# Fitting an antibody to a DUF424 family protein

The surface this antibody Fv covers is built mostly from strands, with helices and loops around them, and mixes hydrophobic side chains with polar and charged ones. It belongs to a DUF424 family protein from Thermoprotei. All structures and binding outcomes here come from computation, not measurement.

Target: MTNPLRCYYYPNIALSSTCIVVEERWCYVKVHRKGRDVLVAVCDEALLGREIQAGDLRLRVKEEFYGGVRVRVSEIASYLEEATIVNALGNDVVSELAKLIEVVMDAAVDIGGVLHVQLLLR

Starting antibody: VH: QVQLRESGPGLVKPSQTLSLTCTVSGDSNSLFKHFLNWIRQRPGRGLEWIGYIFFDEFTGYNPSLRSRIAISLETAKNQLSLRLSSVSAADTAIYYCARQPMPGRKRKGPKGFDFWGQGTLVTVSS VL: DIQMTQSPSSLSASVGDRVTITCRASHNTNNLLNWYQQKPGKAPKLLIYATSNLQSGVPSRFSGSGSRTDFTLTISSLQPEDFAAYYCQQSFGGIYTFGQGTRLEIK

Folding the sequences together gives this model.
């Protein structure tokens, strides 16, 4: 039995003990190289292998495209240094990308509550 | 030099499935950097967007046609395919494929369809 | 989905005239609005993308403006090669829609 969540008490709340859960956010990163292009595909951990569909928009989250190394969402920035293209799927990875690149939210497509963005970086 | 070329039968019988391909040549990395779209134009009518696909197989379909559309990509051959099921005379049109550049990080915003094939006429008739 | 209505449906004008064509969306497009020109027997040609950006190789007499739901294509001084059909197209939210088109004819 694994316990991926950690609980931190916040002891100065006078009337009760409060546990603040810090959730580690994980993603998959796969690097696709072709010629001069370096496409970094990144998706929220929970999405791999699923089909995301909202009416007229559809994406099967294939391991062949997104199924790379498992990293913390906070580590995505290091992969962008070499990337010419980023493809991000999921609200955690897209939110992290939006901290780094101003236009991310304008370019994102919402697929039934799941954000997807694809950008040329160089 | 990138080029798009549509191909398929010129004549399809009613109730059958219309099948078209679009071959992208001249840029082996084009599929990484572009959405590929199908657009049609019925005789005497305006442009009608059908749908797109990207390299990760993300698709978007025109809601009015969605139940009849299947778009796929054969990346090894740089080929985009359209299947449109249960056709009628209303599906007689010139069918275009077109590419759409992925947006960049500048604030100019997403681009439109910057390269088009020449189009192929498909007639639905008995 | 977002419906696009162009006005006028057709327009007659003379070489040298200033022409405007409008496009109205049923919902906010986030300014993701493109303009195309199509001559008979030819594939469409992109003129303007994202409201106001001129596509490479398009003459500077073409310009686009507007915001949210109301958009205008302007041709500042018509040339003989500008008589064609014109279409707007929105791309917000991943589902695209063309306007019904405007025919620009010689007067």

Residues are numbered sequentially along each chain. Antibody residues are marked heavy or light, and all others belong to the target. Each variant is compared with the baseline, the best design so far.

## Heavy CDR2 and the CDR3 loops

Would heavy F58W with light F92Y be a gain or a loss for binding? A predicted loss. Heavy Phe58 rests against the target's Leu57, Arg58, Leu59, Ile111 and His116. Tryptophan keeps Leu59 and His116 but moves toward Phe65 and Tyr66 as the pose shifts, suggesting it is too bulky. Light Tyr92 newly reaches Val109.

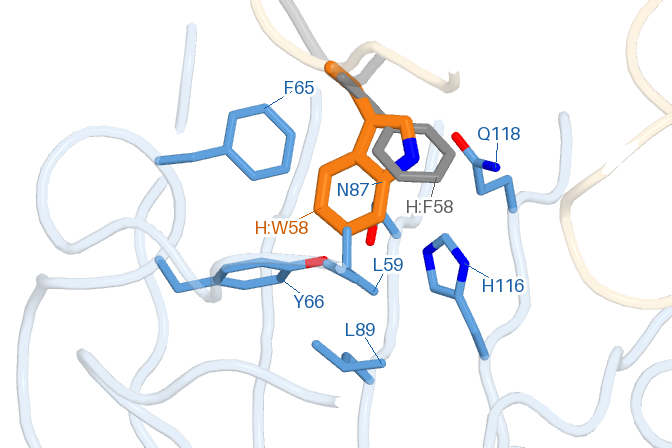
Heavy F58W near target Leu59, Phe65, Tyr66 and His116, with the old side chain gray, the new one orange and target residues blue. Dashes in these pictures mark polar contacts in a single prediction; the description keeps to bonds found in a majority of the models.

Does the variant with heavy M102L, G104R and K108P bind less well than the baseline? No, it is predicted to bind better, and all three mutations carry forward. Heavy Leu102 keeps methionine's contacts with Gln118 and Leu120 but loses Ile85 and Leu119. Heavy Arg104 lies against Leu120, which glycine only grazed. Heavy Pro108, like the lysine before it, makes no lasting contact but may stiffen the loop. No single mutation can be credited.

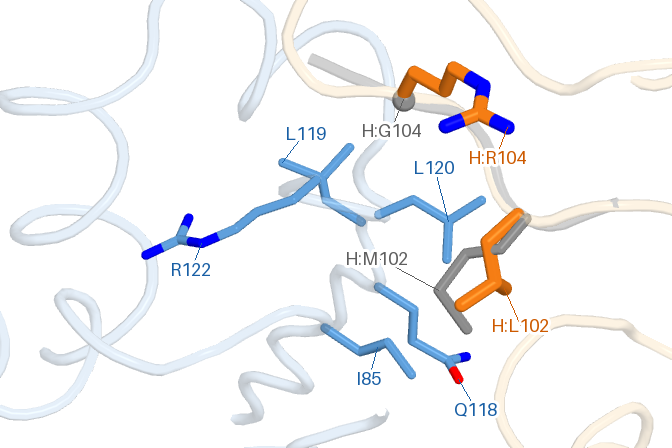
Heavy M102L and G104R near target Ile85, Gln118, Leu119 and Leu120.

If heavy F55I, D56K and G60S were the only differences from the baseline, would binding remain the same? No, it is predicted to fall sharply. Heavy Asp56 hydrogen-bonds to the target's Tyr66, Asn87 and His116, and the long, positive lysine keeps none of these bonds. Heavy Ile55 loses the aromatic contact with Phe65, heavy Ser60 makes no lasting contact, and the pose shifts.

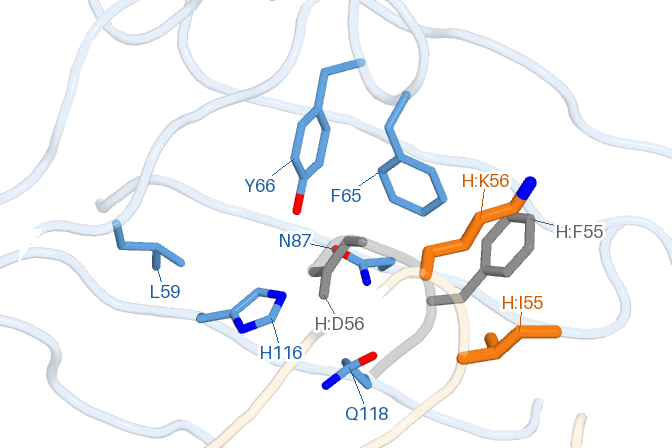
Heavy D56K and F55I near target Phe65, Tyr66, Asn87 and His116.

What would heavy F58Y and T59Y do to complex formation? It is predicted to be strongly disfavoured. In a shifted pose, heavy Tyr58 leaves the Leu57 and Ile111 patch for Phe65, perhaps because its hydroxyl fits poorly there. Heavy Tyr59 trades threonine's backbone pairing with Arg58 for a hydrogen bond to Lys62.

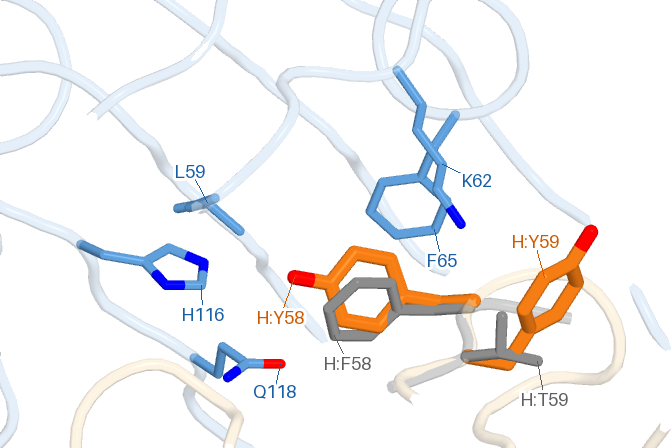
Heavy F58Y and T59Y near target Leu59, Lys62 and Phe65.

How would heavy D56L and R107F change the interaction? They are expected to weaken it greatly. Leucine is close to aspartate in size, but its side chain cannot hydrogen-bond to Tyr66, Asn87 or His116, and the pose shifts. Heavy Arg107 only brushed Val103, so position 56 is the likelier cause.

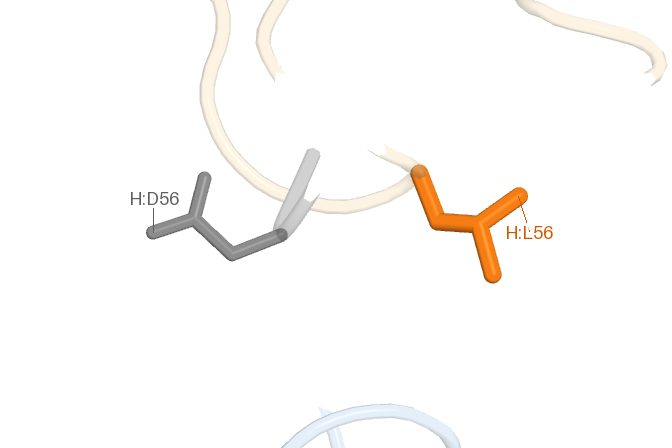
Heavy D56L, with no target residue close enough to draw.

## Heavy CDR1 and neighbouring loops

Would heavy F32G with R104T be a gain or a loss? A loss, by prediction. Heavy Phe32 covers the target's His32, Lys34, Leu39 and Ile85. Glycine gives up all of these, and the antibody adopts a different pose. Heavy Thr104 still meets Leu120, which points to the missing ring as the main cost.

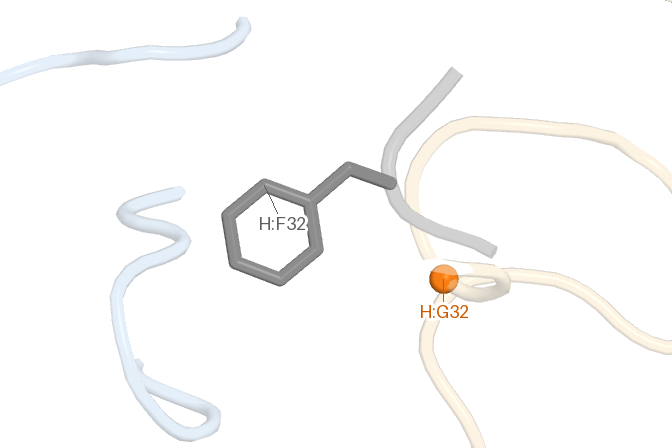
Heavy F32G, with no target residue close enough to draw.

Does the heavy N29A, Y52W and F54H variant bind less well? Yes, less well in the model. Heavy Asn29 hydrogen-bonds to Asp37 and the backbone of Lys34, whereas alanine merely touches Asp37. Heavy Trp52 gains contact with Leu57 while heavy Phe58 loses it, so the larger ring may be competing for room. Heavy His54 adds a hydrogen bond to Gln118, but the variant still falls behind.

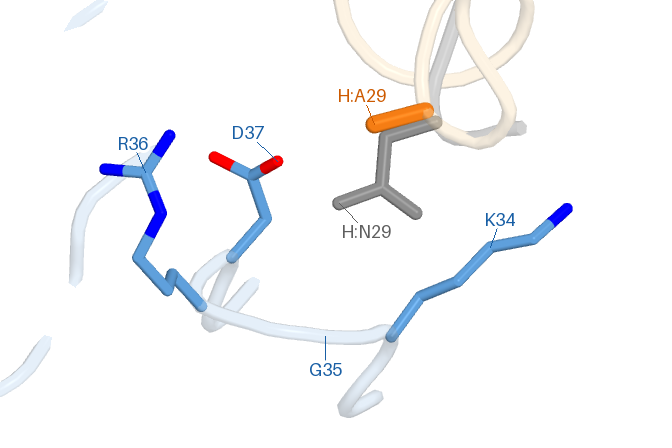
Heavy N29A near target Lys34 and Asp37.

With only heavy N29W and G60Y changed, would binding stay the same? No, a large decrease is predicted. Heavy Trp29 loses asparagine's hold on Lys34 and Asp37. Heavy Tyr60 reaches Val109, Ile111 and His116, which glycine did not, but it may crowd the patch used by heavy Phe58.

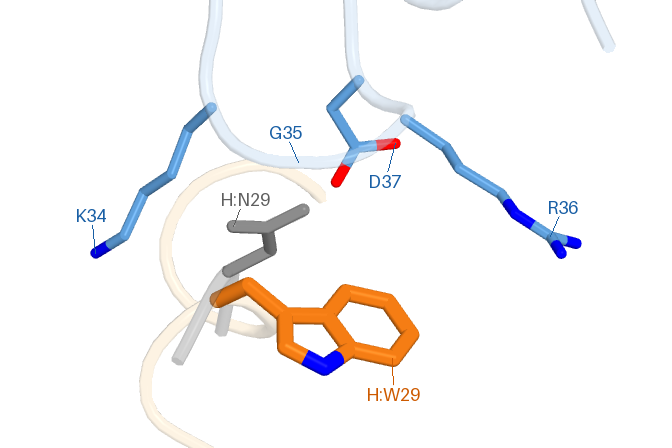
Heavy N29W near target Lys34 and Asp37.

## Around the target's Leu57 and Leu120

How would complex formation respond to heavy F58L, T59L and L102D? It is predicted to be strongly disfavoured, with a shifted pose. Heavy Leu58 retains only Leu59 from phenylalanine's broad patch, although heavy Leu59 preserves the backbone pairing with Arg58. Heavy Asp102 loses Leu120, a hydrophobic neighbour that probably suits a charge poorly.

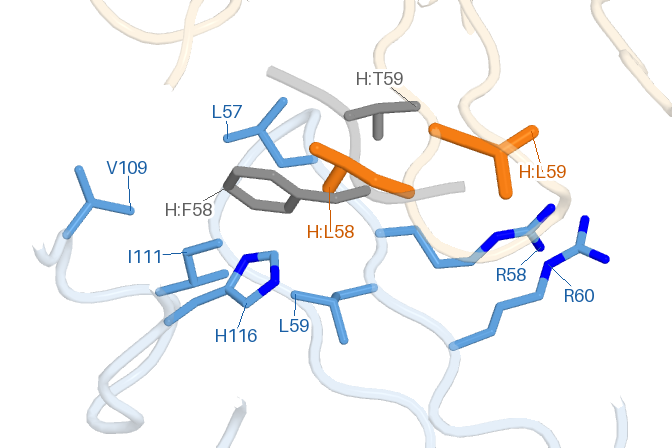
Heavy F58L and T59L near target Leu57, Arg58, Leu59 and Ile111.

How would heavy G60S and light G94N change the interaction? They would weaken it, according to the prediction. Heavy Ser60, like glycine, only skims the target's Asp56 and Leu57. Light Asn94 settles against Leu57 and Val109, while light Ile95 loses Leu57. A polar amide may be a poor substitute on this hydrophobic surface.

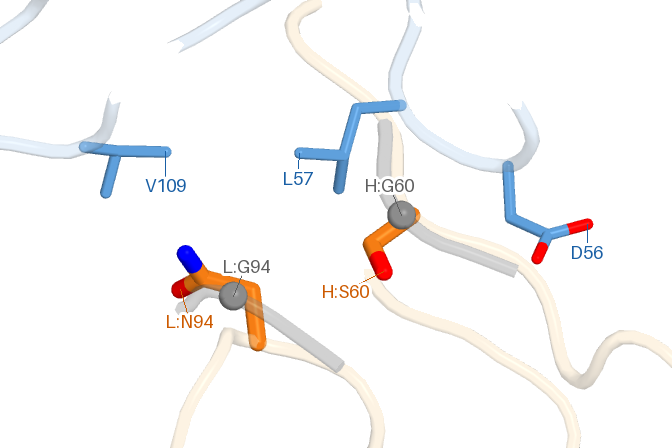
Light G94N and heavy G60S near target Asp56, Leu57 and Val109.

Would heavy G60V with R104K be a gain or a loss? A computed loss. Heavy Lys104 preserves both the charge and the Leu120 contact. Heavy Val60 presses on Leu57, and light Ile95 again loses that residue, hinting that there is little room for a side chain at heavy position 60.

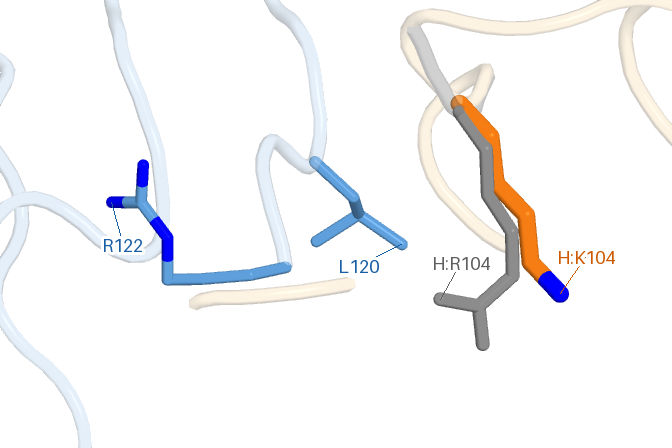
Heavy R104K near target Leu120 and Arg122.

## Around the target's Tyr66 and Gln118

Does the heavy D56N and R104T variant bind less well than the baseline? No, better binding is predicted, and both mutations join the baseline. Heavy Asn56 keeps aspartate's shape and its hydrogen bonds to Tyr66 and His116, though it loses Asn87 and Leu59. Heavy Thr104 stays on Leu120, and heavy Pro108 now meets the helical Val103 and Asp106. With other contacts lost around Leu119 and Leu120, the source of the gain is unclear.

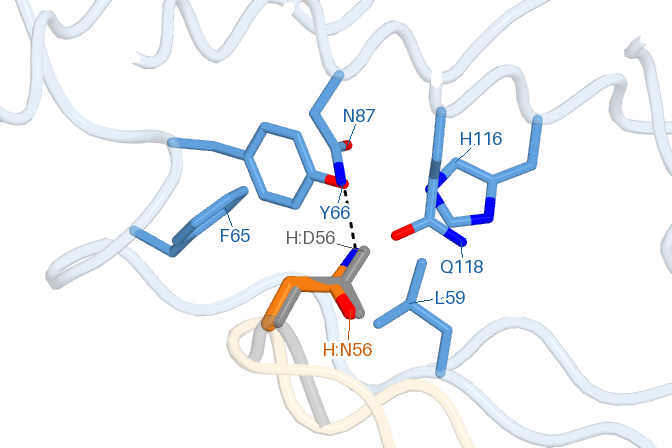
Heavy D56N near target Phe65, Tyr66, Asn87 and His116.

If only heavy F35K and F54Y were introduced, would binding remain the same? Yes, it is expected to stay about the same, so the baseline stands. Heavy Tyr54 rests on Gln118 as phenylalanine did. Heavy Lys35 has a looser contact there than the ring it replaces, apparently at little cost.

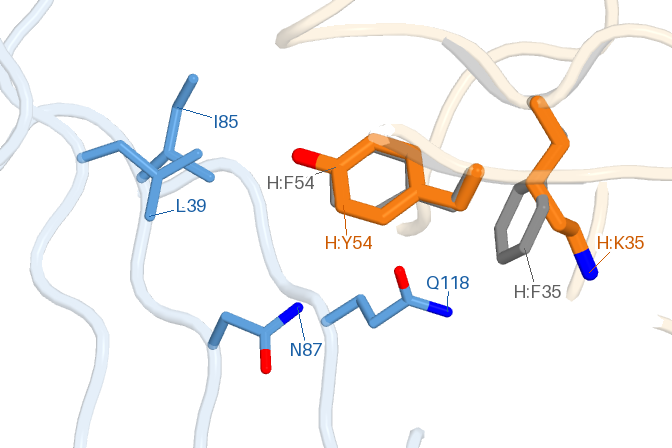
Heavy F54Y and F35K near target Ile85 and Gln118.

What outcome would heavy F55L, N56S and T104F have for complex formation? It is predicted to be strongly disfavoured. Heavy Ser56 loses the bonds to Tyr66 and His116, probably because it is too short. Heavy Leu55 only grazes Phe65, where the ring had rested. Heavy Phe104 still meets Leu120, but the pose shifts.

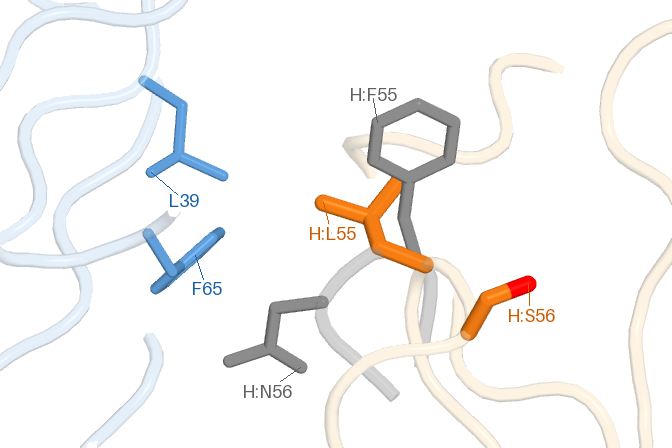
Heavy N56S and F55L near target Leu39 and Phe65.

How would heavy K33R, N56D and T104R change the interaction? Little change is predicted, and the baseline stays. Heavy Arg33 keeps lysine's salt bridge with Asp37 and adds a hydrogen bond to the backbone of Arg122. Heavy Asp56 regains Asn87, and heavy Arg104 stays on Leu120. Because the last two mutations undo the previous gain, heavy Arg33 may be compensating.

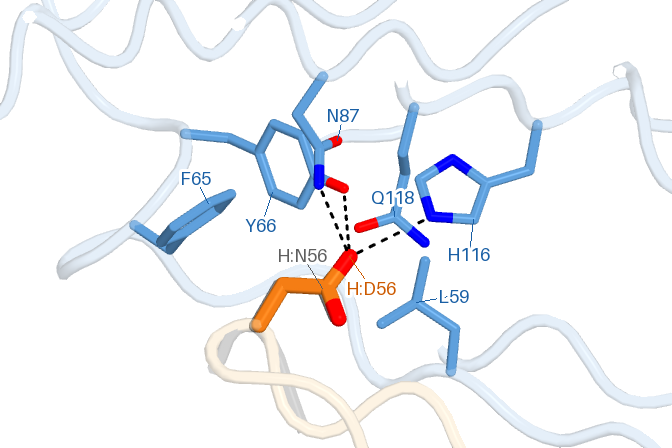
Heavy N56D near target Tyr66, Asn87 and His116.

## The light-chain edge

Would light N53T with G93S be a gain or a loss? Neither, in the model, and they are not kept. Light position 53 makes no lasting contact with either side chain, and light Ser93 gives up only glycine's faint touch on Leu57.

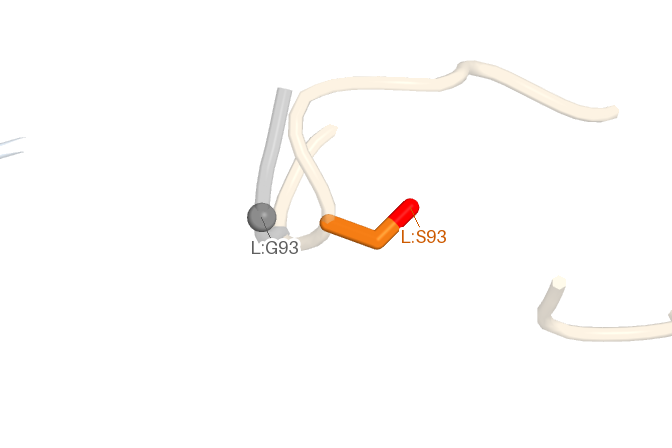
Light G93S, with no target residue close enough to draw.

## What this target wants

The best design carries heavy D56N, M102L, G104T and K108P, and is predicted to bind far better than the starting antibody.

Final antibody: VH: QVQLRESGPGLVKPSQTLSLTCTVSGDSNSLFKHFLNWIRQRPGRGLEWIGYIFFNEFTGYNPSLRSRIAISLETAKNQLSLRLSSVSAADTAIYYCARQPLPTRKRPGPKGFDFWGQGTLVTVSS VL: DIQMTQSPSSLSASVGDRVTITCRASHNTNNLLNWYQQKPGKAPKLLIYATSNLQSGVPSRFSGSGSRTDFTLTISSLQPEDFAAYYCQQSFGGIYTFGQGTRLEIK

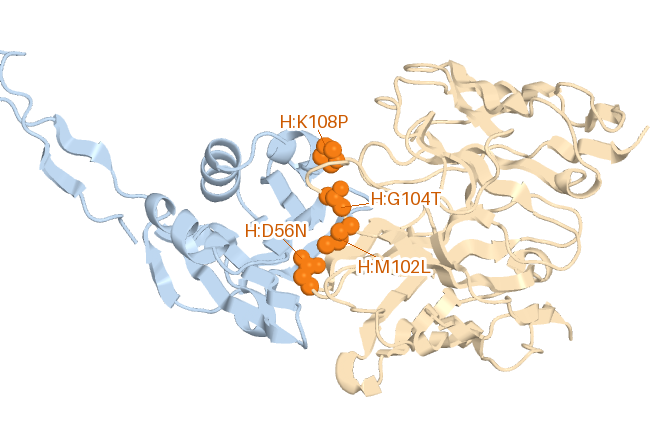
The final complex, with the target pale blue, the antibody pale orange and side chains that differ from the start as orange spheres.

Because mutations came in groups, the preferences at individual positions are inferences. The predictions favour an interface carried by the heavy chain, with phenylalanine at heavy 58 on the target's Leu57, Leu59 and Ile111, at heavy 32 over Leu39 and Ile85, and at heavy 55 against Phe65. Heavy 56 needs asparagine or aspartate to reach Tyr66 and His116. A positive side chain at heavy 33 suits Asp37, and asparagine is best retained at heavy 29.

The favoured designs also keep backbone hydrogen bonds from heavy Thr59, Tyr61 and Pro103 to the target's Arg58, Asp56 and Leu120. In heavy CDR3, they pair Leu102 and Pro108 with threonine or arginine at 104.

The predictions argue against resizing heavy Phe58, removing the rings at heavy 32 or 55, placing lysine, leucine or serine at heavy 56, or putting an acid at heavy 102. Heavy Gly60 is best left alone, since every variant that gave it a side chain fared worse.